The starting design was a nanobody (VHH) that sat against its target, an HPr-rel-A system PqqD family protein from Pseudomonadota, almost entirely through CDR3. All structures and binding effects described here were computed, not measured.

Target sequence: MHRYRAAPAATLRIEPLDSLTLIYHRTSGITHVVDSPVPELIAALDNQTLTLDEALAALAAAHDLIDPDRAALAARLGELTQAGLVEQV

Starting nanobody: QVQLVETGGGLVQPGGSLRLSCTASGFTHSGNESNWVRQAPGKGLEWLSSINLLGDTTTYADSVKGRFTISRDNAKNTLYLQMNSLQPDDTAVYFCARMIRIAPSISRLYWGQGTQVTVSS

This is the structural model for those sequences.
Amino acid sequence: MHRYRAAPAATLRIEPLDSLTLIYHRTSGITHVVDSPVPELIAALDNQTLTLDEALAALAAAHDLIDPDRAALAARLGELTQAGLVEQV
Amino acid sequence: QVQLVETGGGLVQPGGSLRLSCTASGFTHSGNESNWVRQAPGKGLEWLSSINLLGDTTTYADSVKGRFTISRDNAKNTLYLQMNSLQPDDTAVYFCARMIRIAPSISRLYWGQGTQVTVSS
Repeated sequence: MHRYRAAPAATLRIEPLDSLTLIYHRTSGITHVVDSPVPELIAALDNQTLTLDEALAALAAAHDLIDPDRAALAARLGELTQAGLVEQV
Repeated sequence: QVQLVETGGGLVQPGGSLRLSCTASGFTHSGNESNWVRQAPGKGLEWLSSINLLGDTTTYADSVKGRFTISRDNAKNTLYLQMNSLQPDDTAVYFCARMIRIAPSISRLYWGQGTQVTVSS
């Protein structure tokens, strides 16, 4: 069972850009451009470690999302882990 | 390795014009969208304009539509922003930025150090 946590908040600078979100990762020096639900997912993983199902439940409860797609969220977590914005613990 | 360098900023009077340039180096791929973004003093980032690789698709924020024109010269690996009818509210640091999609929900953004544009009497 995999557990996930956002990169430490001190290592991230998050800025809006119209409907998109910029995330600067201070540790790598890389800036990412992301769209929903990535900012919401990172917020749910801030200072806490969640499984995929816990993250799915948190997003569904907090954001009025249409039927949450477990496979799509797993894909997003994989992408974020590859980019260094999420850690798998 | 990857560098974007903005030039052409300066001080202009209201109603004036400037042409900004952005030279890219270190990119080894194509098909990327190129953008202009600005940040006014004490404010957040504002997206201004985008252009595709071929230069045949451009988009503009409402705040600059009709006054600003984005263009590119692929032979010189250079992006341009022609700014006309400048007003004091256009005062900002202007950045060129290149987005490269690395996953369905994530693009990587490269940007330069910016060039200062000041519109003042």

Numbering runs sequentially along each chain, not by an antibody scheme. The binder's Ser107 and Leu109 made backbone-to-backbone hydrogen bonds with Val33 and Thr31 of a target strand. Around them, binder Met99 touched target Val33, Arg108 lay against Ile30, and Leu109 covered Leu22, Thr31 and Val33. Binder Ile106 bridged the strand (His32, Val34) and a target helix (Glu79, Leu80). Along that helix, binder Ala103 and Pro104 rested on Glu79, while Ser105 hydrogen-bonded to Arg76 and Glu79. From the framework, Trp47 and Trp111 met target Leu17 and Leu22, respectively.

Each round was compared with the parent, the best design up to that point.

In round 1, the predicted effect of p.Thr58Ile on binding was neutral. This CDR2 position made no lasting target contact with either the polar threonine or the hydrophobic isoleucine. The parent stayed.

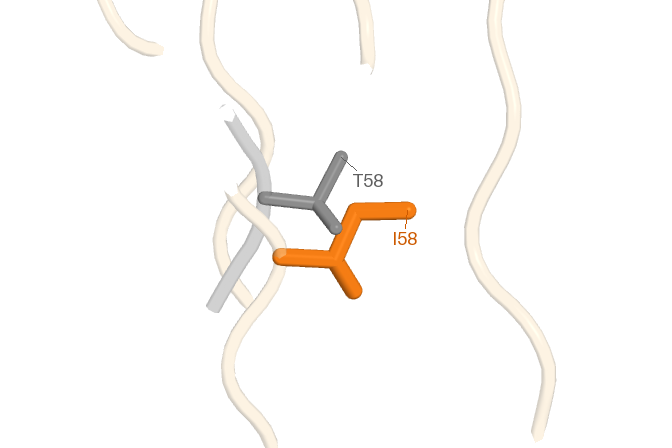
The p.Thr58Ile swap, old side chain gray and new one orange, with no target residue (blue in close-ups) near enough to draw. Throughout, dashed lines are the polar contacts of just the one model drawn; the text follows the consensus of the predictions, so the two can differ.

In round 2, p.Ile100Val + p.Ala103Thr likely made the nanobody a tighter binder than the parent. In CDR3, Thr103 kept alanine's packing against target Glu79 and added a hydrogen bond, a natural pairing of hydroxyl and carboxylate, although binder Pro104 lost its contact there. Position 100 stayed off the target. The new bond plausibly explained the gain, but neither swap was tested alone. Both were carried forward.

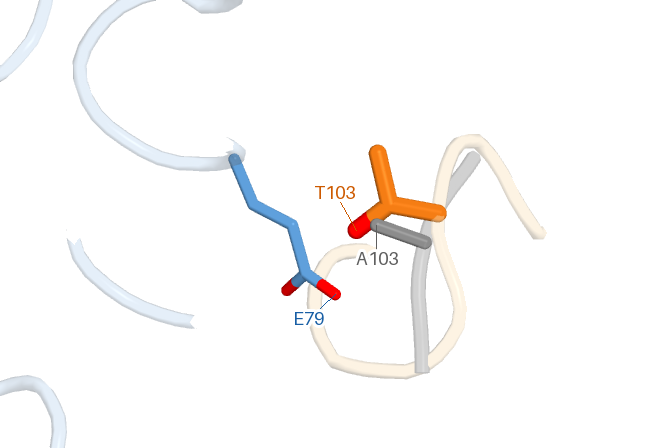
The p.Ala103Thr swap with target Glu79.

Carrying p.Ile106Leu, the modelled complex in round 3 appeared about as stable as the parent's. Leucine still reached target Glu79 and Leu80 on the helix but gave up His32 and Val34 on the strand. A hydrophobic side chain of the same size was apparently enough, despite the narrower contact. Ile106 was retained.

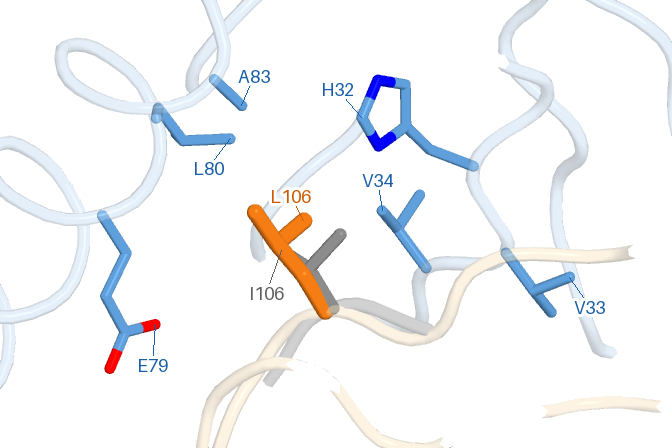
The p.Ile106Leu swap among target His32, Val33, Val34, Glu79, Leu80 and Ala83.

The p.Met99Ile variant was built from the parent in round 4 and was predicted to be the stronger binder. Both side chains rested on target Val33, while binder Leu109 lost touch with Val33 and binder Trp111 with target Leu22. The contacts alone did not explain the gain, though a less flexible hydrophobic residue may have suited the base of CDR3. This variant became the parent.

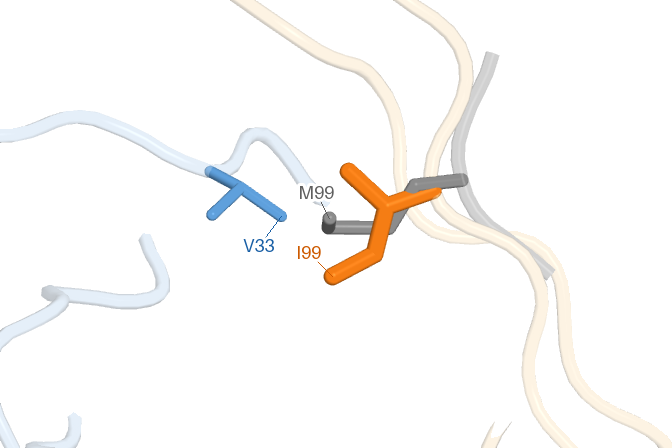
The p.Met99Ile swap beside target Val33.

Round 5, p.Ser105Gly + p.Leu109Arg — call on predicted binding: far worse. In the parent, Ser105 hydrogen-bonded to target Glu79 through both backbone and side chain, and Leu109 lay against target Leu22 and Thr31. The variant could not be placed reliably on the target and was dropped. Losing the hydroxyl, loosening the loop or putting a charge on a hydrophobic patch could each have contributed.

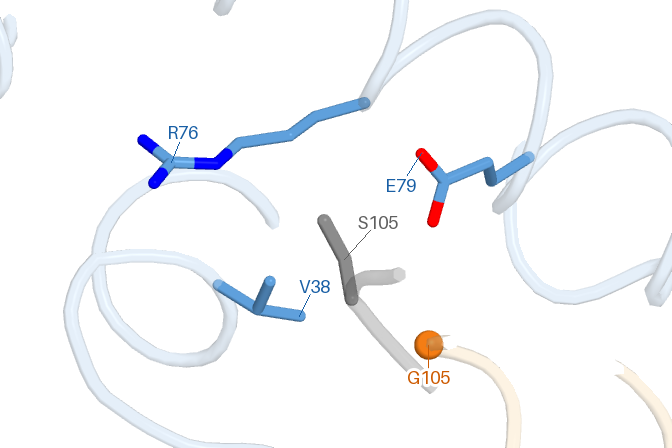
The p.Ser105Gly swap, laid onto the earlier design's pose, with target Val38, Arg76 and Glu79.

In round 6, the computed effect of p.Ile102Thr on binding, judged against the parent, was an improvement. Neither residue at this CDR3 position held a steady target contact, but binder Pro104 settled back against target Glu79. Any benefit was probably indirect, perhaps through the shape of the loop. Thr102 joined the parent.

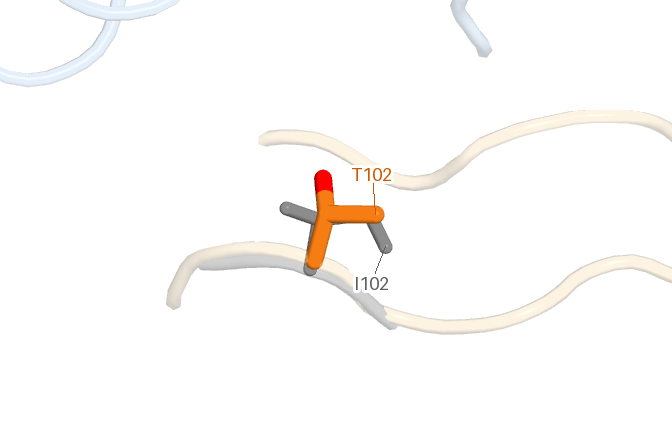
The p.Ile102Thr swap, with no target residue close enough to show.

In round 7, p.Leu53Tyr likely left binding neither tighter nor looser. Leucine at this CDR2 site did not engage the target, and the larger aromatic ring found no partner either. The swap was not kept.

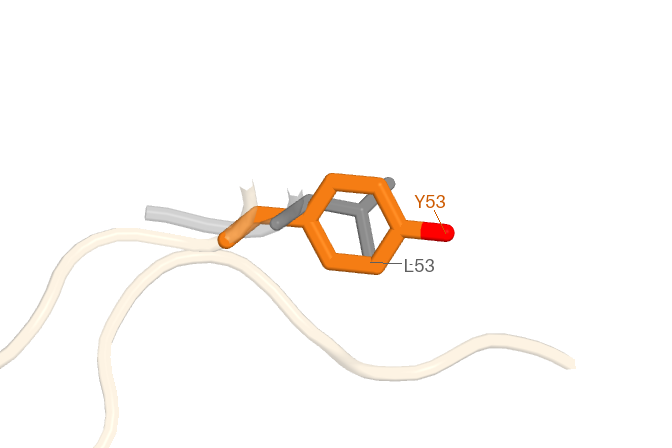
The p.Leu53Tyr swap, with no target residue within drawing distance.

With p.Ser105Arg + p.Arg108Leu, the modelled complex in round 8 appeared much less stable than the parent's, and no dependable binding pose emerged. The swaps replaced the serine bonded to target Glu79 and the arginine lying on target Ile30. Arginine can pair with glutamate, but at position 105 it may have been too bulky or been repelled by target Arg76. Its share of the loss could not be separated from that of Leu108, and both were discarded.

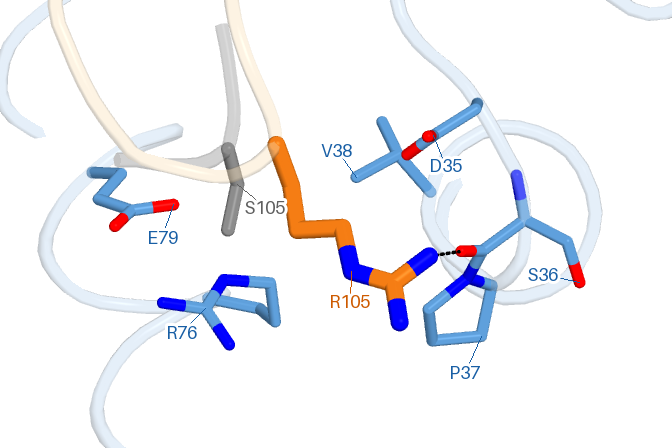
The p.Ser105Arg swap with target Asp35, Ser36, Pro37, Val38, Arg76 and Glu79.

Round 9 built p.Ser105Gly + p.Leu109Val from the parent, giving by far the weaker binder in prediction. Its position on the target was uncertain. Valine kept position 109 hydrophobic but may have been too short to cover target Leu22 and Thr31. Since glycine again removed the hydroxyl bonded to target Glu79, that swap alone could also have accounted for both this round and round 5. The parent stood.

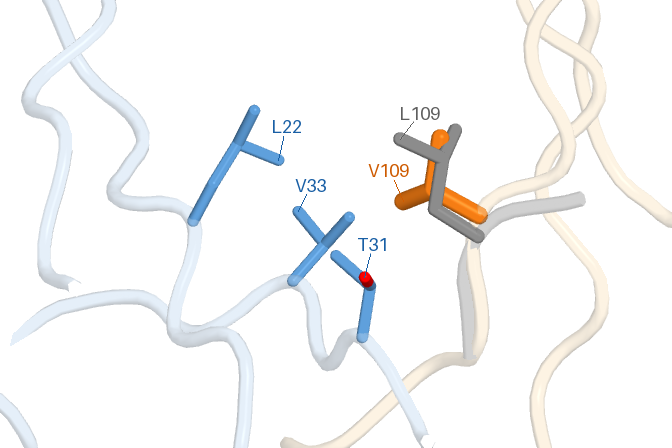
The p.Leu109Val swap with target Leu22, Thr31 and Val33.

Round 10, p.His29Ser — call on predicted binding: no real difference. This CDR1 position had no persistent target contact before or after, so removing the ring seemed to cost nothing. His29 stayed.

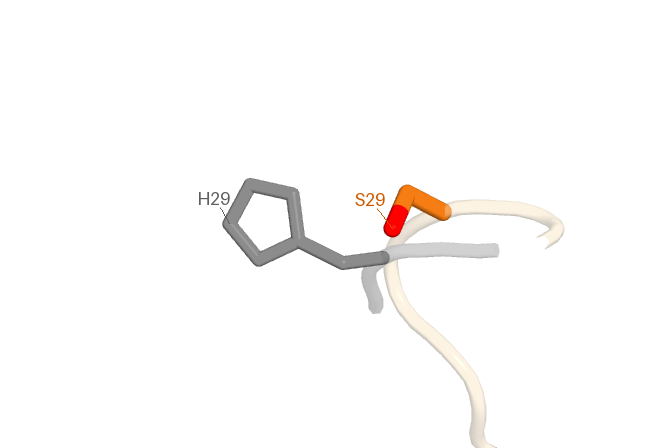
The p.His29Ser swap, with no target residue near enough to appear.

In round 11, the predicted effect of p.Thr103Val + p.Ser105Asp on binding was a large reduction from the parent. Both original residues had hydrogen-bonded to target Glu79. Valine kept threonine's shape without its hydroxyl, and aspartate brought a negative charge toward the carboxylate. Either change might have explained why no convincing pose was found. Neither was kept.

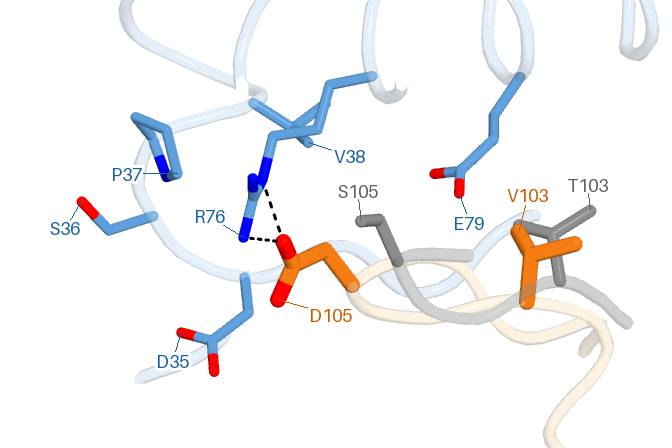
The p.Thr103Val + p.Ser105Asp swaps with target Asp35 through Val38, Arg76 and Glu79.

In round 12, p.Ser107Ile likely made the nanobody a far looser binder than the parent. Ser107 had paired with the backbone of target Val33, whereas the variant had no trustworthy placement. Isoleucine can make the same backbone bond, so its bulky, branched side chain was the suspected obstacle. Serine remained.

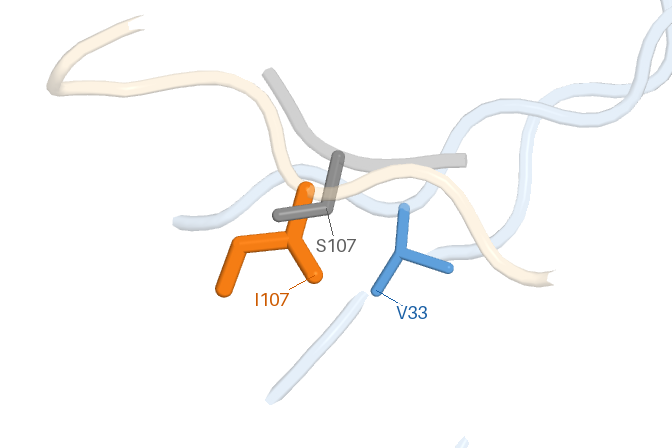
The p.Ser107Ile swap beside target Val33.

Carrying p.Ser105Ala + p.Ser107Asp, the computed complex in round 13 appeared less stable than the parent's. Asp107 preserved the backbone pairing with target Val33. Ala105 kept the backbone bond to target Glu79 and touched target Arg76, but the side-chain bond was gone, as was binder Pro104's contact with Glu79. The missing hydroxyl was a reasonable suspect, though the added charge could also have mattered. The pair was set aside.

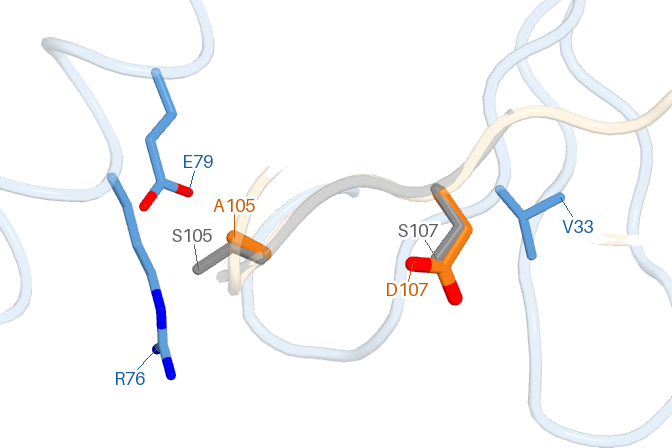
The p.Ser105Ala + p.Ser107Asp swaps with target Val33, Arg76 and Glu79.

The p.Ser107Thr variant, built from the parent in round 14, was predicted to be much the weaker binder. Threonine added only a methyl group to the residue paired with target Val33, yet the pose became unreliable. Threonine and isoleucine both branch at the beta carbon, while aspartate, with which the pose had survived, does not. Such branching usually suits strands but seemed to fit poorly here. The parent was unchanged.

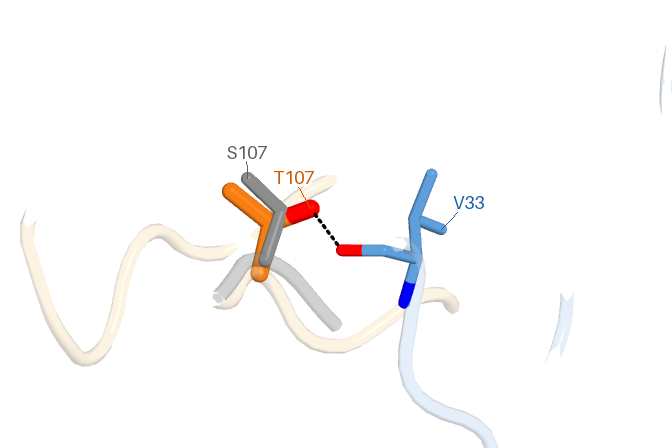
The p.Ser107Thr swap beside target Val33.

Round 15, p.Arg108Tyr — call on predicted binding: far worse. Tyrosine lay on target Ile30 as arginine had. Binder Trp111 regained target Leu22, while binder Pro104 lost target Glu79. These modest shifts did not explain so large a drop; arginine's charge or flexibility may have mattered. Arg108 was retained.

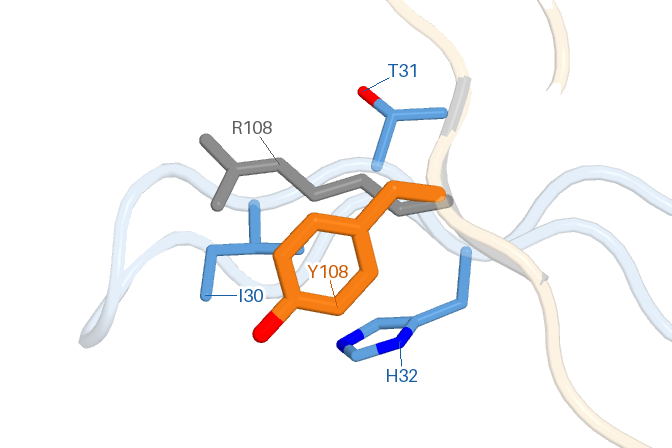
The p.Arg108Tyr swap with target Ile30, Thr31 and His32.

In round 16, the computed effect of p.Ile106Arg + p.Arg108Tyr on binding was a steep reduction from the parent. Tyr108 alone had been costly but had kept a pose, and now none could be assigned with confidence. This suggested that a long, charged arginine fitted badly where Ile106 had nestled among target His32, Val34, Glu79 and Leu80. The variant was dropped.

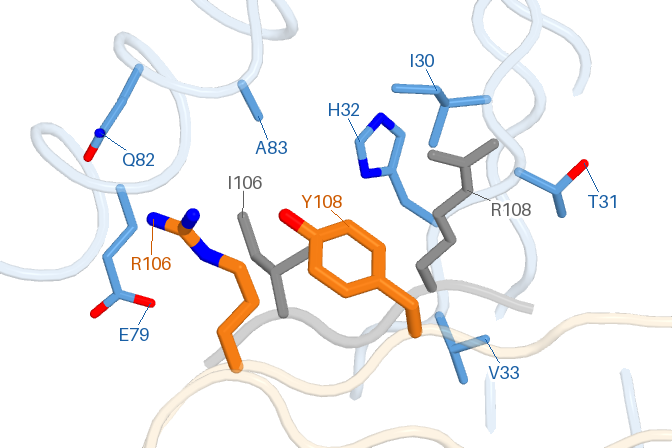
The p.Ile106Arg + p.Arg108Tyr swaps, laid onto the earlier design's pose, with target Ile30 through Val33, Glu79, Gln82 and Ala83.

The best design overall was the parent from round 6, carrying p.Met99Ile + p.Ile100Val + p.Ile102Thr + p.Ala103Thr. It was predicted to bind far better than the starting design, with moderate confidence in the modelled interface.

Final nanobody: QVQLVETGGGLVQPGGSLRLSCTASGFTHSGNESNWVRQAPGKGLEWLSSINLLGDTTTYADSVKGRFTISRDNAKNTLYLQMNSLQPDDTAVYFCARIVRTTPSISRLYWGQGTQVTVSS

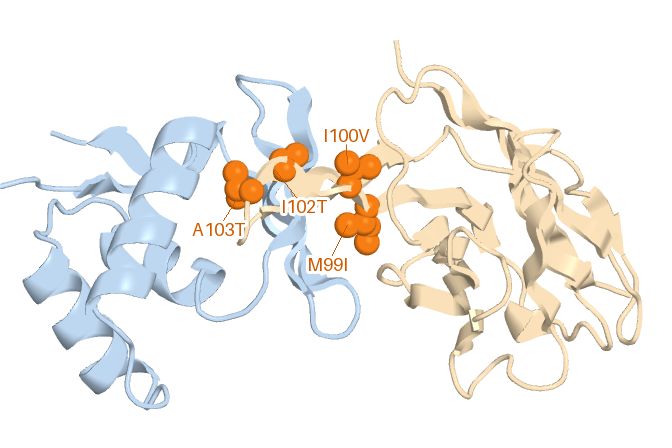
The whole final complex, target pale blue and binder pale orange, with side chains that differ from the start as orange spheres.

For this target, the predictions favored a CDR3 that paired its backbone with the Thr31 to Val33 strand while offering hydroxyls to Glu79 on the helix. On the helix side, that meant binder Thr103 and Ser105 flanking Pro104, then isoleucine or leucine at 106 against target Leu80. On the strand side, it meant a small, unbranched serine at 107, arginine at 108 over target Ile30, leucine at 109 over target Leu22, and isoleucine rather than methionine at 99 against target Val33. Framework Trp47 kept its contact with target Leu17 but was never varied. Threonine was preferred to isoleucine at binder position 102 even without direct contact, whereas the swaps tried in CDR1 and CDR2 changed little.

The predictions argued most directly against beta-branched residues at binder position 107 and tyrosine at 108. Every variant that replaced Ser105 or Leu109, or put arginine at 106, also fared worse, although those swaps were only tested alongside others.